How does a small protein hold a surface where hydrophobic loop residues lie among charged side chains and backbone polar groups? That is the problem at this site on a dihydroneopterin aldolase/epimerase domain-containing protein from an unclassified Helicobacter. All structures and outcomes here are computed predictions, with no experimental check.

Target: MQFTLIIQDLKLKIIIGILESERLIPQEILLEGKITYEYTHSNFVDYIKIKDCIKKLLENNQYQLLEEALLDIIEKLKDHFQSIQSIKLSLKKLKITPDCTVGVEINHSF

Starting binder, 81 residues: GNLDLSNIKLEAVYLRKFDDGEYALAAKAENEVASSIAEKDDGRVEFDLFGKTITLTEEQIEELLDDDELREKFVQEALNQ

The two are predicted to dock like this:
Amino acid sequence: MQFTLIIQDLKLKIIIGILESERLIPQEILLEGKITYEYTHSNFVDYIKIKDCIKKLLENNQYQLLEEALLDIIEKLKDHFQSIQSIKLSLKKLKITPDCTVGVEINHSF
Amino acid sequence: GNLDLSNIKLEAVYLRKFDDGEYALAAKAENEVASSIAEKDDGRVEFDLFGKTITLTEEQIEELLDDDELREKFVQEALNQ
Repeated sequence: MQFTLIIQDLKLKIIIGILESERLIPQEILLEGKITYEYTHSNFVDYIKIKDCIKKLLENNQYQLLEEALLDIIEKLKDHFQSIQSIKLSLKKLKITPDCTVGVEINHSF
Repeated sequence: GNLDLSNIKLEAVYLRKFDDGEYALAAKAENEVASSIAEKDDGRVEFDLFGKTITLTEEQIEELLDDDELREKFVQEALNQ
């Protein structure tokens, strides 16, 4: 049976982006997503481990492009959590401009 | 990195206040970069850059947020103490 894990309001302060200031000072990002997975009575998805995997990737890799980050995250999540069937994931820079939030979203099925 | 920890020469310093009450201080020196995120404790914020601790009061942070030249001078002096 298929279920959807909902990730909301995951805020991190990380190095991400191509601008000079972005390479030096952490900025606040917002990650949100929906992850579909196969559920069985003998197998469960550890939601905290999924969240921690995402957090570690974003904190440790100092990605340049948002697209680069999202592609790497979906690959690594599938590798670590084989029951994942699809991932919808958005990553937004909350303070890149004074007047709006800018972000990228991926929707991928395996 | 060739960073001389006994005499650090800064090329850029950034200071940021986040909405949740945390602060970031980041610096570039001789192609080395470092950043530190910290929160206020007892009216002070302690940042760790290049293996050294930089302590700023909340009042100093407010002054330094809008003054790039003073920020660089202040942090430069603090790193070389």

The binder meets the site with three strands and a loop. Residues belong to the binder unless marked as the target's.

Variant 1 is A34S+E72L. Neither A34, on strand 3, nor E72, on helix 2, keeps steady contact with the target. The binder bearing A34S+E72L is predicted to stick about as well as the starting design, which remains the running best. S34 and L72 form no lasting contacts either, which probably explains the indifference.

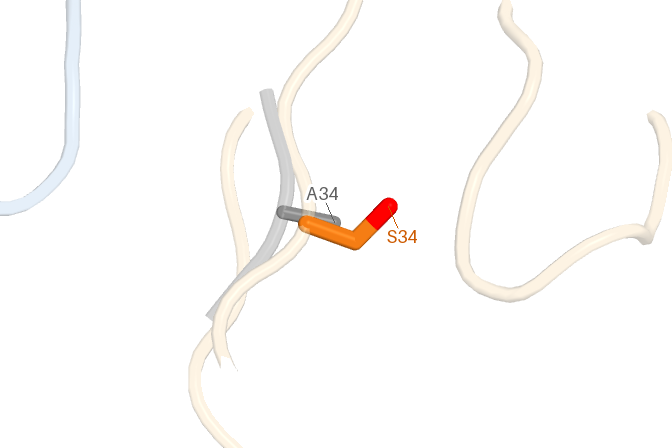
A34S, with no target residue near enough to draw; close-ups show the old side chain in gray, the new one in orange and target residues in blue. Here and below, any dashes link polar atoms that lie close in one sampled model; the discussion ignores those that don't recur across predictions.

Variant 2 is Y14L+A26V+S35Y, one replacement on each of strands 1, 2 and 3. Y14 lies against target S21, L24 and I25, A26 against target L24 and I25, and S35 against target P26. In the model, this variant binds the target far better, and it becomes the running best.

Y35 now reaches target I14, I15, P26 and Q62 and hydrogen-bonds to the backbone of target E59. L14 touches only target L24, V26 and A24 settle on target P26, and the V33 backbone gains a hydrogen bond to target Q62. Lost are R16's hydrogen bond to the target P26 backbone, F18's contact with target Q27 and D19's salt bridge to target K95. Tyrosine plausibly helps by covering nonpolar surface beyond serine's reach while finding a partner for its hydroxyl, but the credit belongs to the three replacements together.

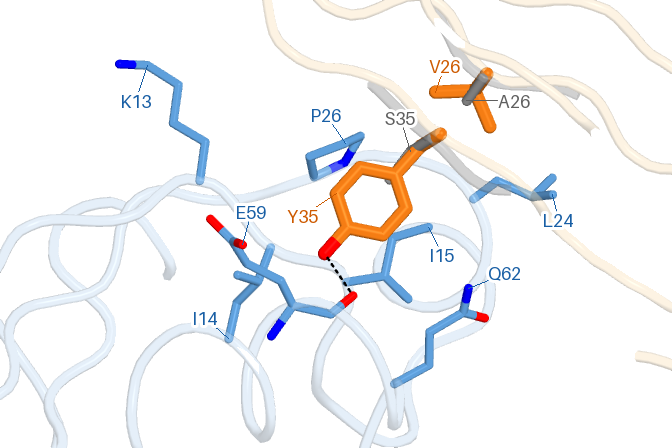
S35Y and A26V near target I14, I15, P26, E59 and Q62, with the old binder laid onto the new pose.

Variant 3 is V33M+Y35F, both on strand 3. V33 bonds through its backbone to target Q62, and Y35 bonds to the backbone of target E59. Predicted outcome for V33M+Y35F: binder likely far looser than the running best, which stays. The model cannot place this variant reliably, so its contacts are unknown. Phenylalanine keeps the ring but lacks the hydroxyl, suggesting a cost for the missing hydrogen bond, though the longer methionine could also be responsible.

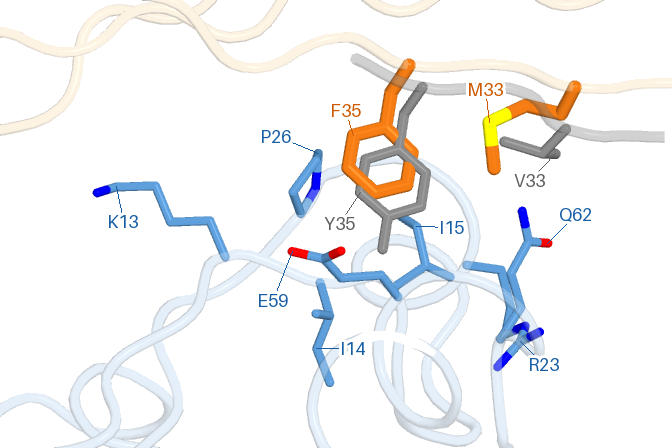
Y35F and V33M with target I14, I15, R23, P26, E59 and Q62.

Variant 4 is E22W+Y35S. E22, on strand 2, forms a salt bridge with target K13, while Y35 rests on target I14, I15, P26 and Q62. With E22W+Y35S, binding drops sharply, per model, and neither replacement is kept. No dependable binding geometry emerges. Tryptophan cannot supply the negative charge and serine cannot fill the ring's space, so either loss may contribute.

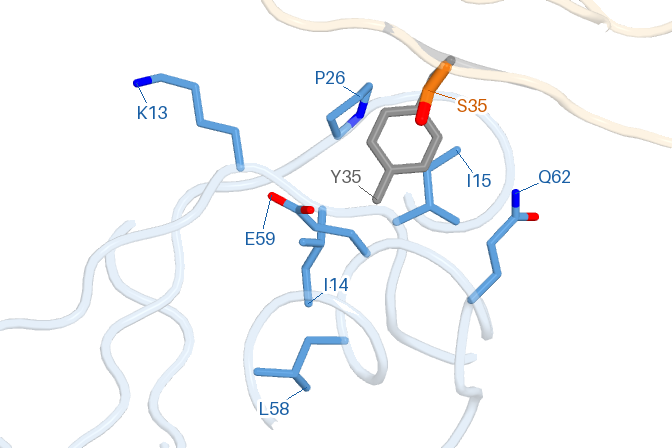
Y35S laid onto the earlier pose, beside target I14, I15, P26, E59 and Q62.

Variant 5 is D19S+Y35P. D19, in the loop, only grazes target K95, whereas Y35 spans the patch between target P26 and E59. For this variant, predicted affinity falls far below that of the running best, which is retained. The pose is uncertain. Proline removes both ring and hydroxyl of the tyrosine, and with no backbone NH it may also distort strand 3.

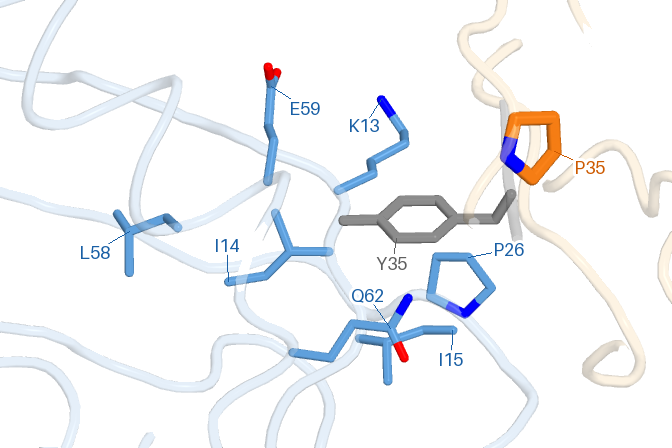
Y35P laid onto the earlier pose, with target I14, I15, P26, L58 and E59.

Variant 6 is V26E+K28F, both on strand 2. V26 sits against target P26 and K28 against target L24. The binder bearing this pair is expected to stick far worse than the running best and is set aside. It has no trustworthy placement. Burying a carboxylate against proline would be costly, and a rigid phenyl ring may not fit where the flexible lysine lies.

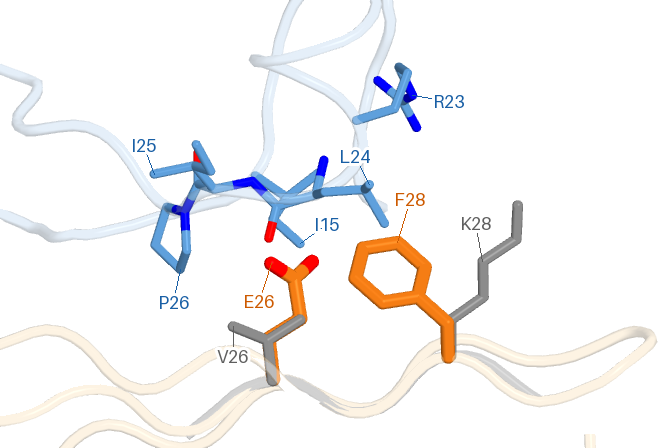
V26E and K28F laid onto the earlier pose, near target L24, I25 and P26.

Variant 7 is L14Y+V26F. L14 touches target L24, and V26 touches target P26. The L14Y+V26F variant is computed to bind far worse and is not carried forward. Its interface is unresolved. Tyrosine is accommodated at position 14 in the starting design, but two aromatic rings on adjacent strands may crowd the target loop in the present arrangement.

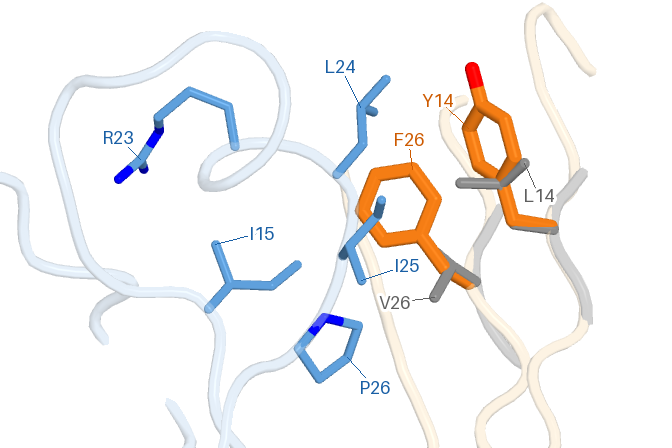
V26F and L14Y laid onto the earlier pose, near target R23, L24, I25 and P26.

Variant 8 is A24V+K28M+Y35W. A24, on strand 2, shares target P26 with Y35, and K28 lies along target L24. Predicted outcome: binder likely much looser than the running best, so none of the three is kept. No reliable contacts can be read. Valine and tryptophan both add bulk around the same target proline and may hold the sheet away from it. Methionine's effect cannot be separated from theirs.

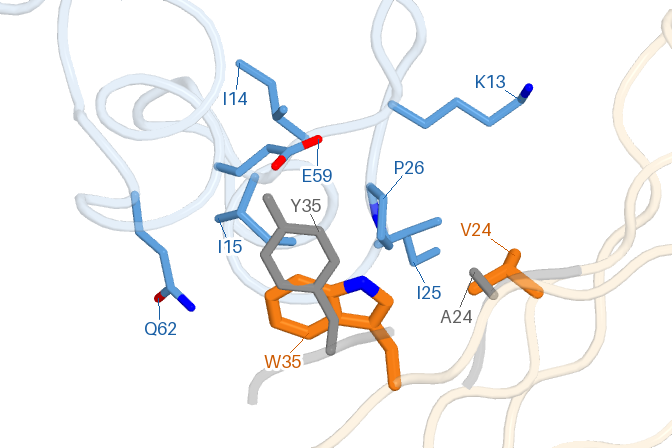
Y35W and A24V with target I14, I15, I25, P26, E59 and Q62.

Variant 9 is R16M+D20S. R16, on strand 1, leans on target I25, and D20, in the loop, pairs with target K13. With R16M+D20S, modelled binding drops steeply, and the running best stands. The model settles on no clear pose. Serine gives up a salt bridge, a plausible cause, although methionine also removes a charge at the interface.

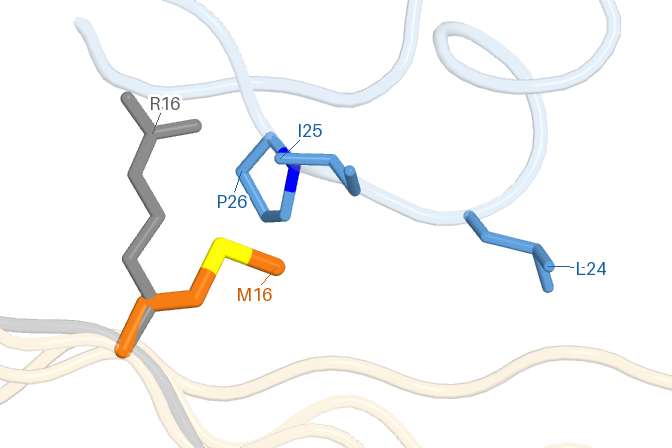
R16M laid onto the earlier pose, beside target L24, I25 and P26.

Variant 10 is A24S+I37A. A24 meets target P26, and I37, on strand 3, meets target K13 and P26. For this variant, computed affinity falls a long way, and the pair is discarded. Its position on the target is undetermined. Serine brings a hydroxyl to a nonpolar contact and alanine removes most of the isoleucine, so the hydrophobic cover over target P26 probably thins.

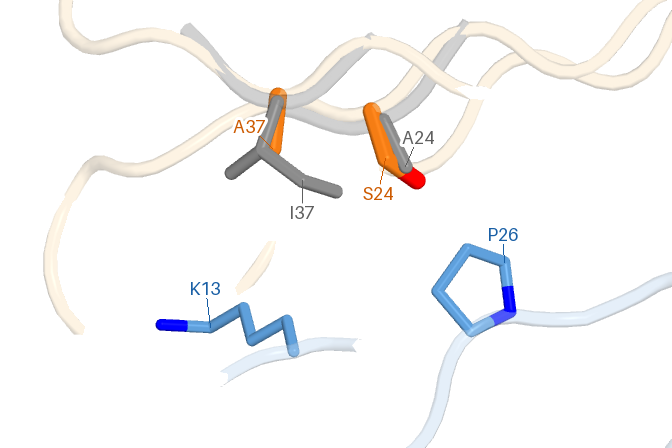
I37A and A24S laid onto the earlier pose, with target K13 and P26.

Variant 11 is D20G+Y35F. D20 makes a salt bridge to target K13, and Y35 hydrogen-bonds to the target E59 backbone. The binder bearing D20G+Y35F is predicted to stick far worse, leaving the running best in place. There is no credible pose to inspect. A second loss with phenylalanine fits a role for the tyrosine hydroxyl, but glycine removes a charge pair at the same time, so the hydroxyl is not tested alone.

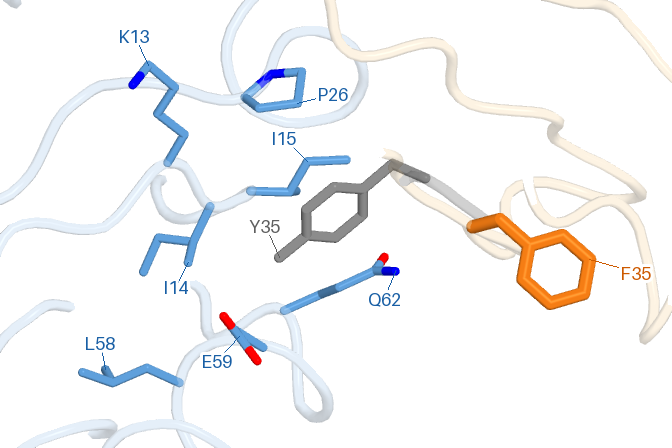
Y35F laid onto the earlier pose, among target I14, I15, P26, E59 and Q62.

Variant 12 is E22K+A24I, both on strand 2. E22 pairs with target K13, and A24 abuts target P26. The E22K+A24I variant binds far worse in the prediction and is dropped. Its contacts cannot be assigned. Lysine presumably turns attraction to target K13 into repulsion, and isoleucine may overfill a space that suits a methyl group.

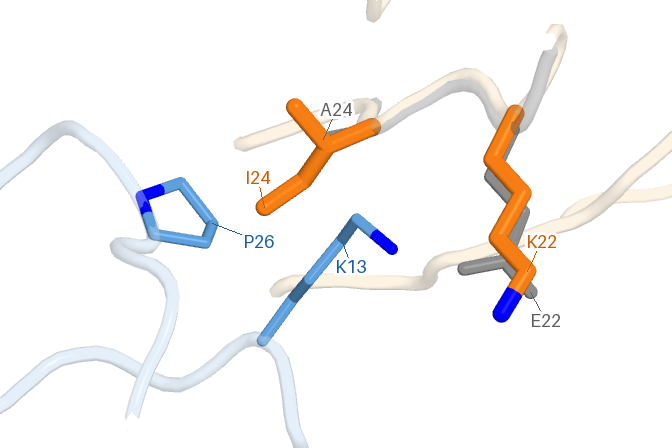
A24I and E22K laid onto the earlier pose, with target K13 and P26.

Variant 13 is A24L+Y35I. Both old residues touch target P26, and Y35 extends to target I14, I15, E59 and Q62. Predicted outcome: binder likely far looser than the running best, which is unchanged. The model finds no convincing arrangement. Hydrophobicity alone seems insufficient: leucine may be too large at position 24, and isoleucine has neither tyrosine's reach nor its hydroxyl.

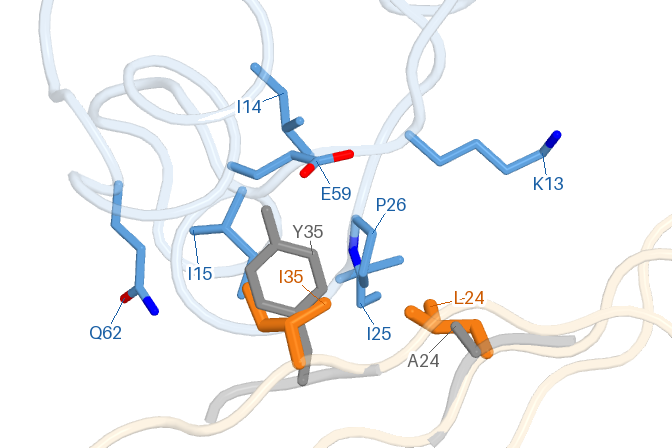
Y35I and A24L laid onto the earlier pose, near target I14, I15, I25, P26 and E59.

Variant 14 is D19N+V33L. D19 brushes target K95, and V33 bonds through its backbone to target Q62. With D19N+V33L, binding drops heavily, per model, and neither replacement is adopted. The pose is unreliable, and the old contacts do not explain so large a loss. Both variants that replace V33 fare badly, so valine's preference for strands may matter, but the same pattern of losses holds for D19.

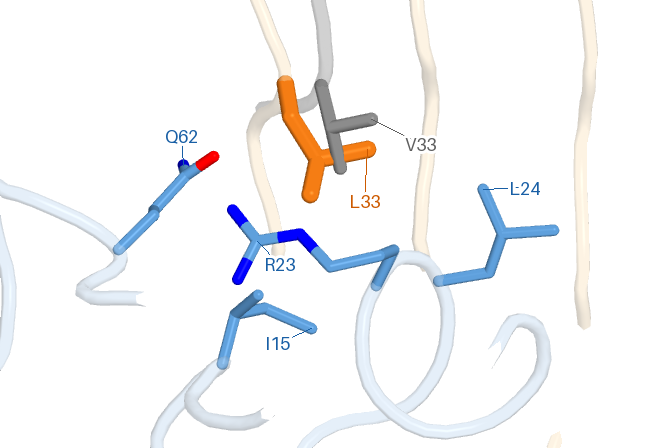
V33L with target I15, R23, L24 and Q62.

Variant 15 is A12K+R16K, both on strand 1. A12 has no persistent target contact, and R16 rests on target I25. For this variant, predicted affinity rises, making it the running best. K12 lightly touches target L24, and K16 keeps the contact with target I25. Elsewhere, F18 reaches target E28 and D19 regains its salt bridge to target K95, while Y35 loses touch with target Q62. The gain may come from a small resettling of the interface, and neither lysine can be credited alone.

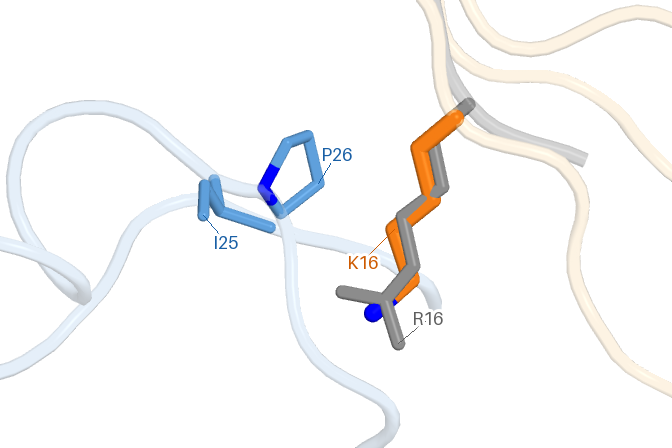
R16K beside target I25 and P26.

Variant 16 is A34S+L70A. Neither A34, on strand 3, nor L70, on helix 2, steadily touches the target. The binder bearing A34S+L70A is predicted to stick better than the running best and takes its place. S34 and A70 also stay off the target. Y35 recovers its contact with target Q62, while K16 leaves target I25 and D19 loses its salt bridge to target K95. These contacts do not clearly explain the gain, and an indirect effect on the binder's fold is possible. A34S also appears in variant 1 without benefit, but the different partner and background prevent assigning the gain to L70A.

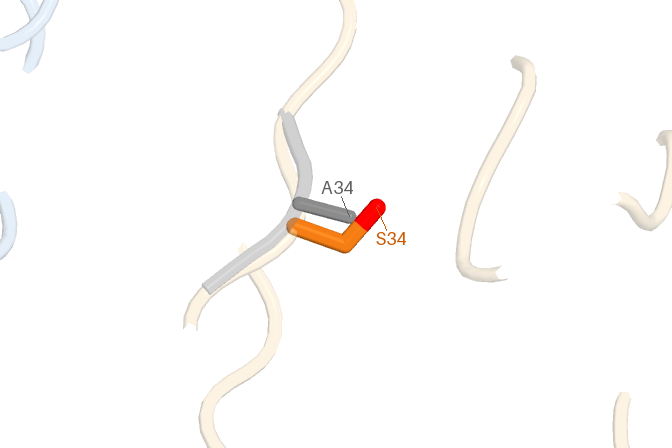
A34S, with no target residue close enough to draw.

Variant 16 is the overall best. It carries A12K+Y14L+R16K+A26V+A34S+S35Y+L70A, has a confidently modelled interface, and is predicted to bind far better than the start.

Final binder: GNLDLSNIKLEKVLLKKFDDGEYALVAKAENEVSYSIAEKDDGRVEFDLFGKTITLTEEQIEELLDDDEAREKFVQEALNQ

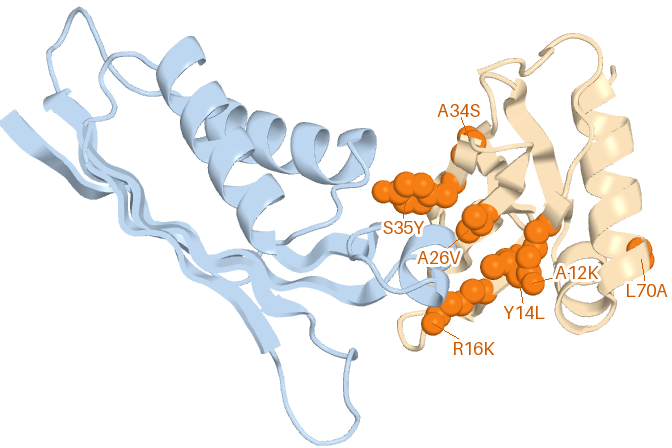
The whole final complex, with the target in pale blue, the binder in pale orange and side chains that differ from the start as orange spheres.

The predictions favor a sheet fitted closely around target L24 and P26, although every variant changes several positions and each individual preference is an inference. At position 35 they favor tyrosine, which covers target I14, I15, P26 and Q62 and hydrogen-bonds to the target E59 backbone, with the V33 backbone bonding to target Q62 nearby. Around target P26 they favor compact nonpolar residues, A24 and V26, flanked by the larger F18 and I37. Target L24 is met by L14 and the flexible K12 and K28, and target K13 by the acidic D20 and E22.

The predictions argue against combinations that replace Y35 or V33, add bulk or polarity at 24 or 26, shorten I37, or remove or reverse the negative charges facing target K13.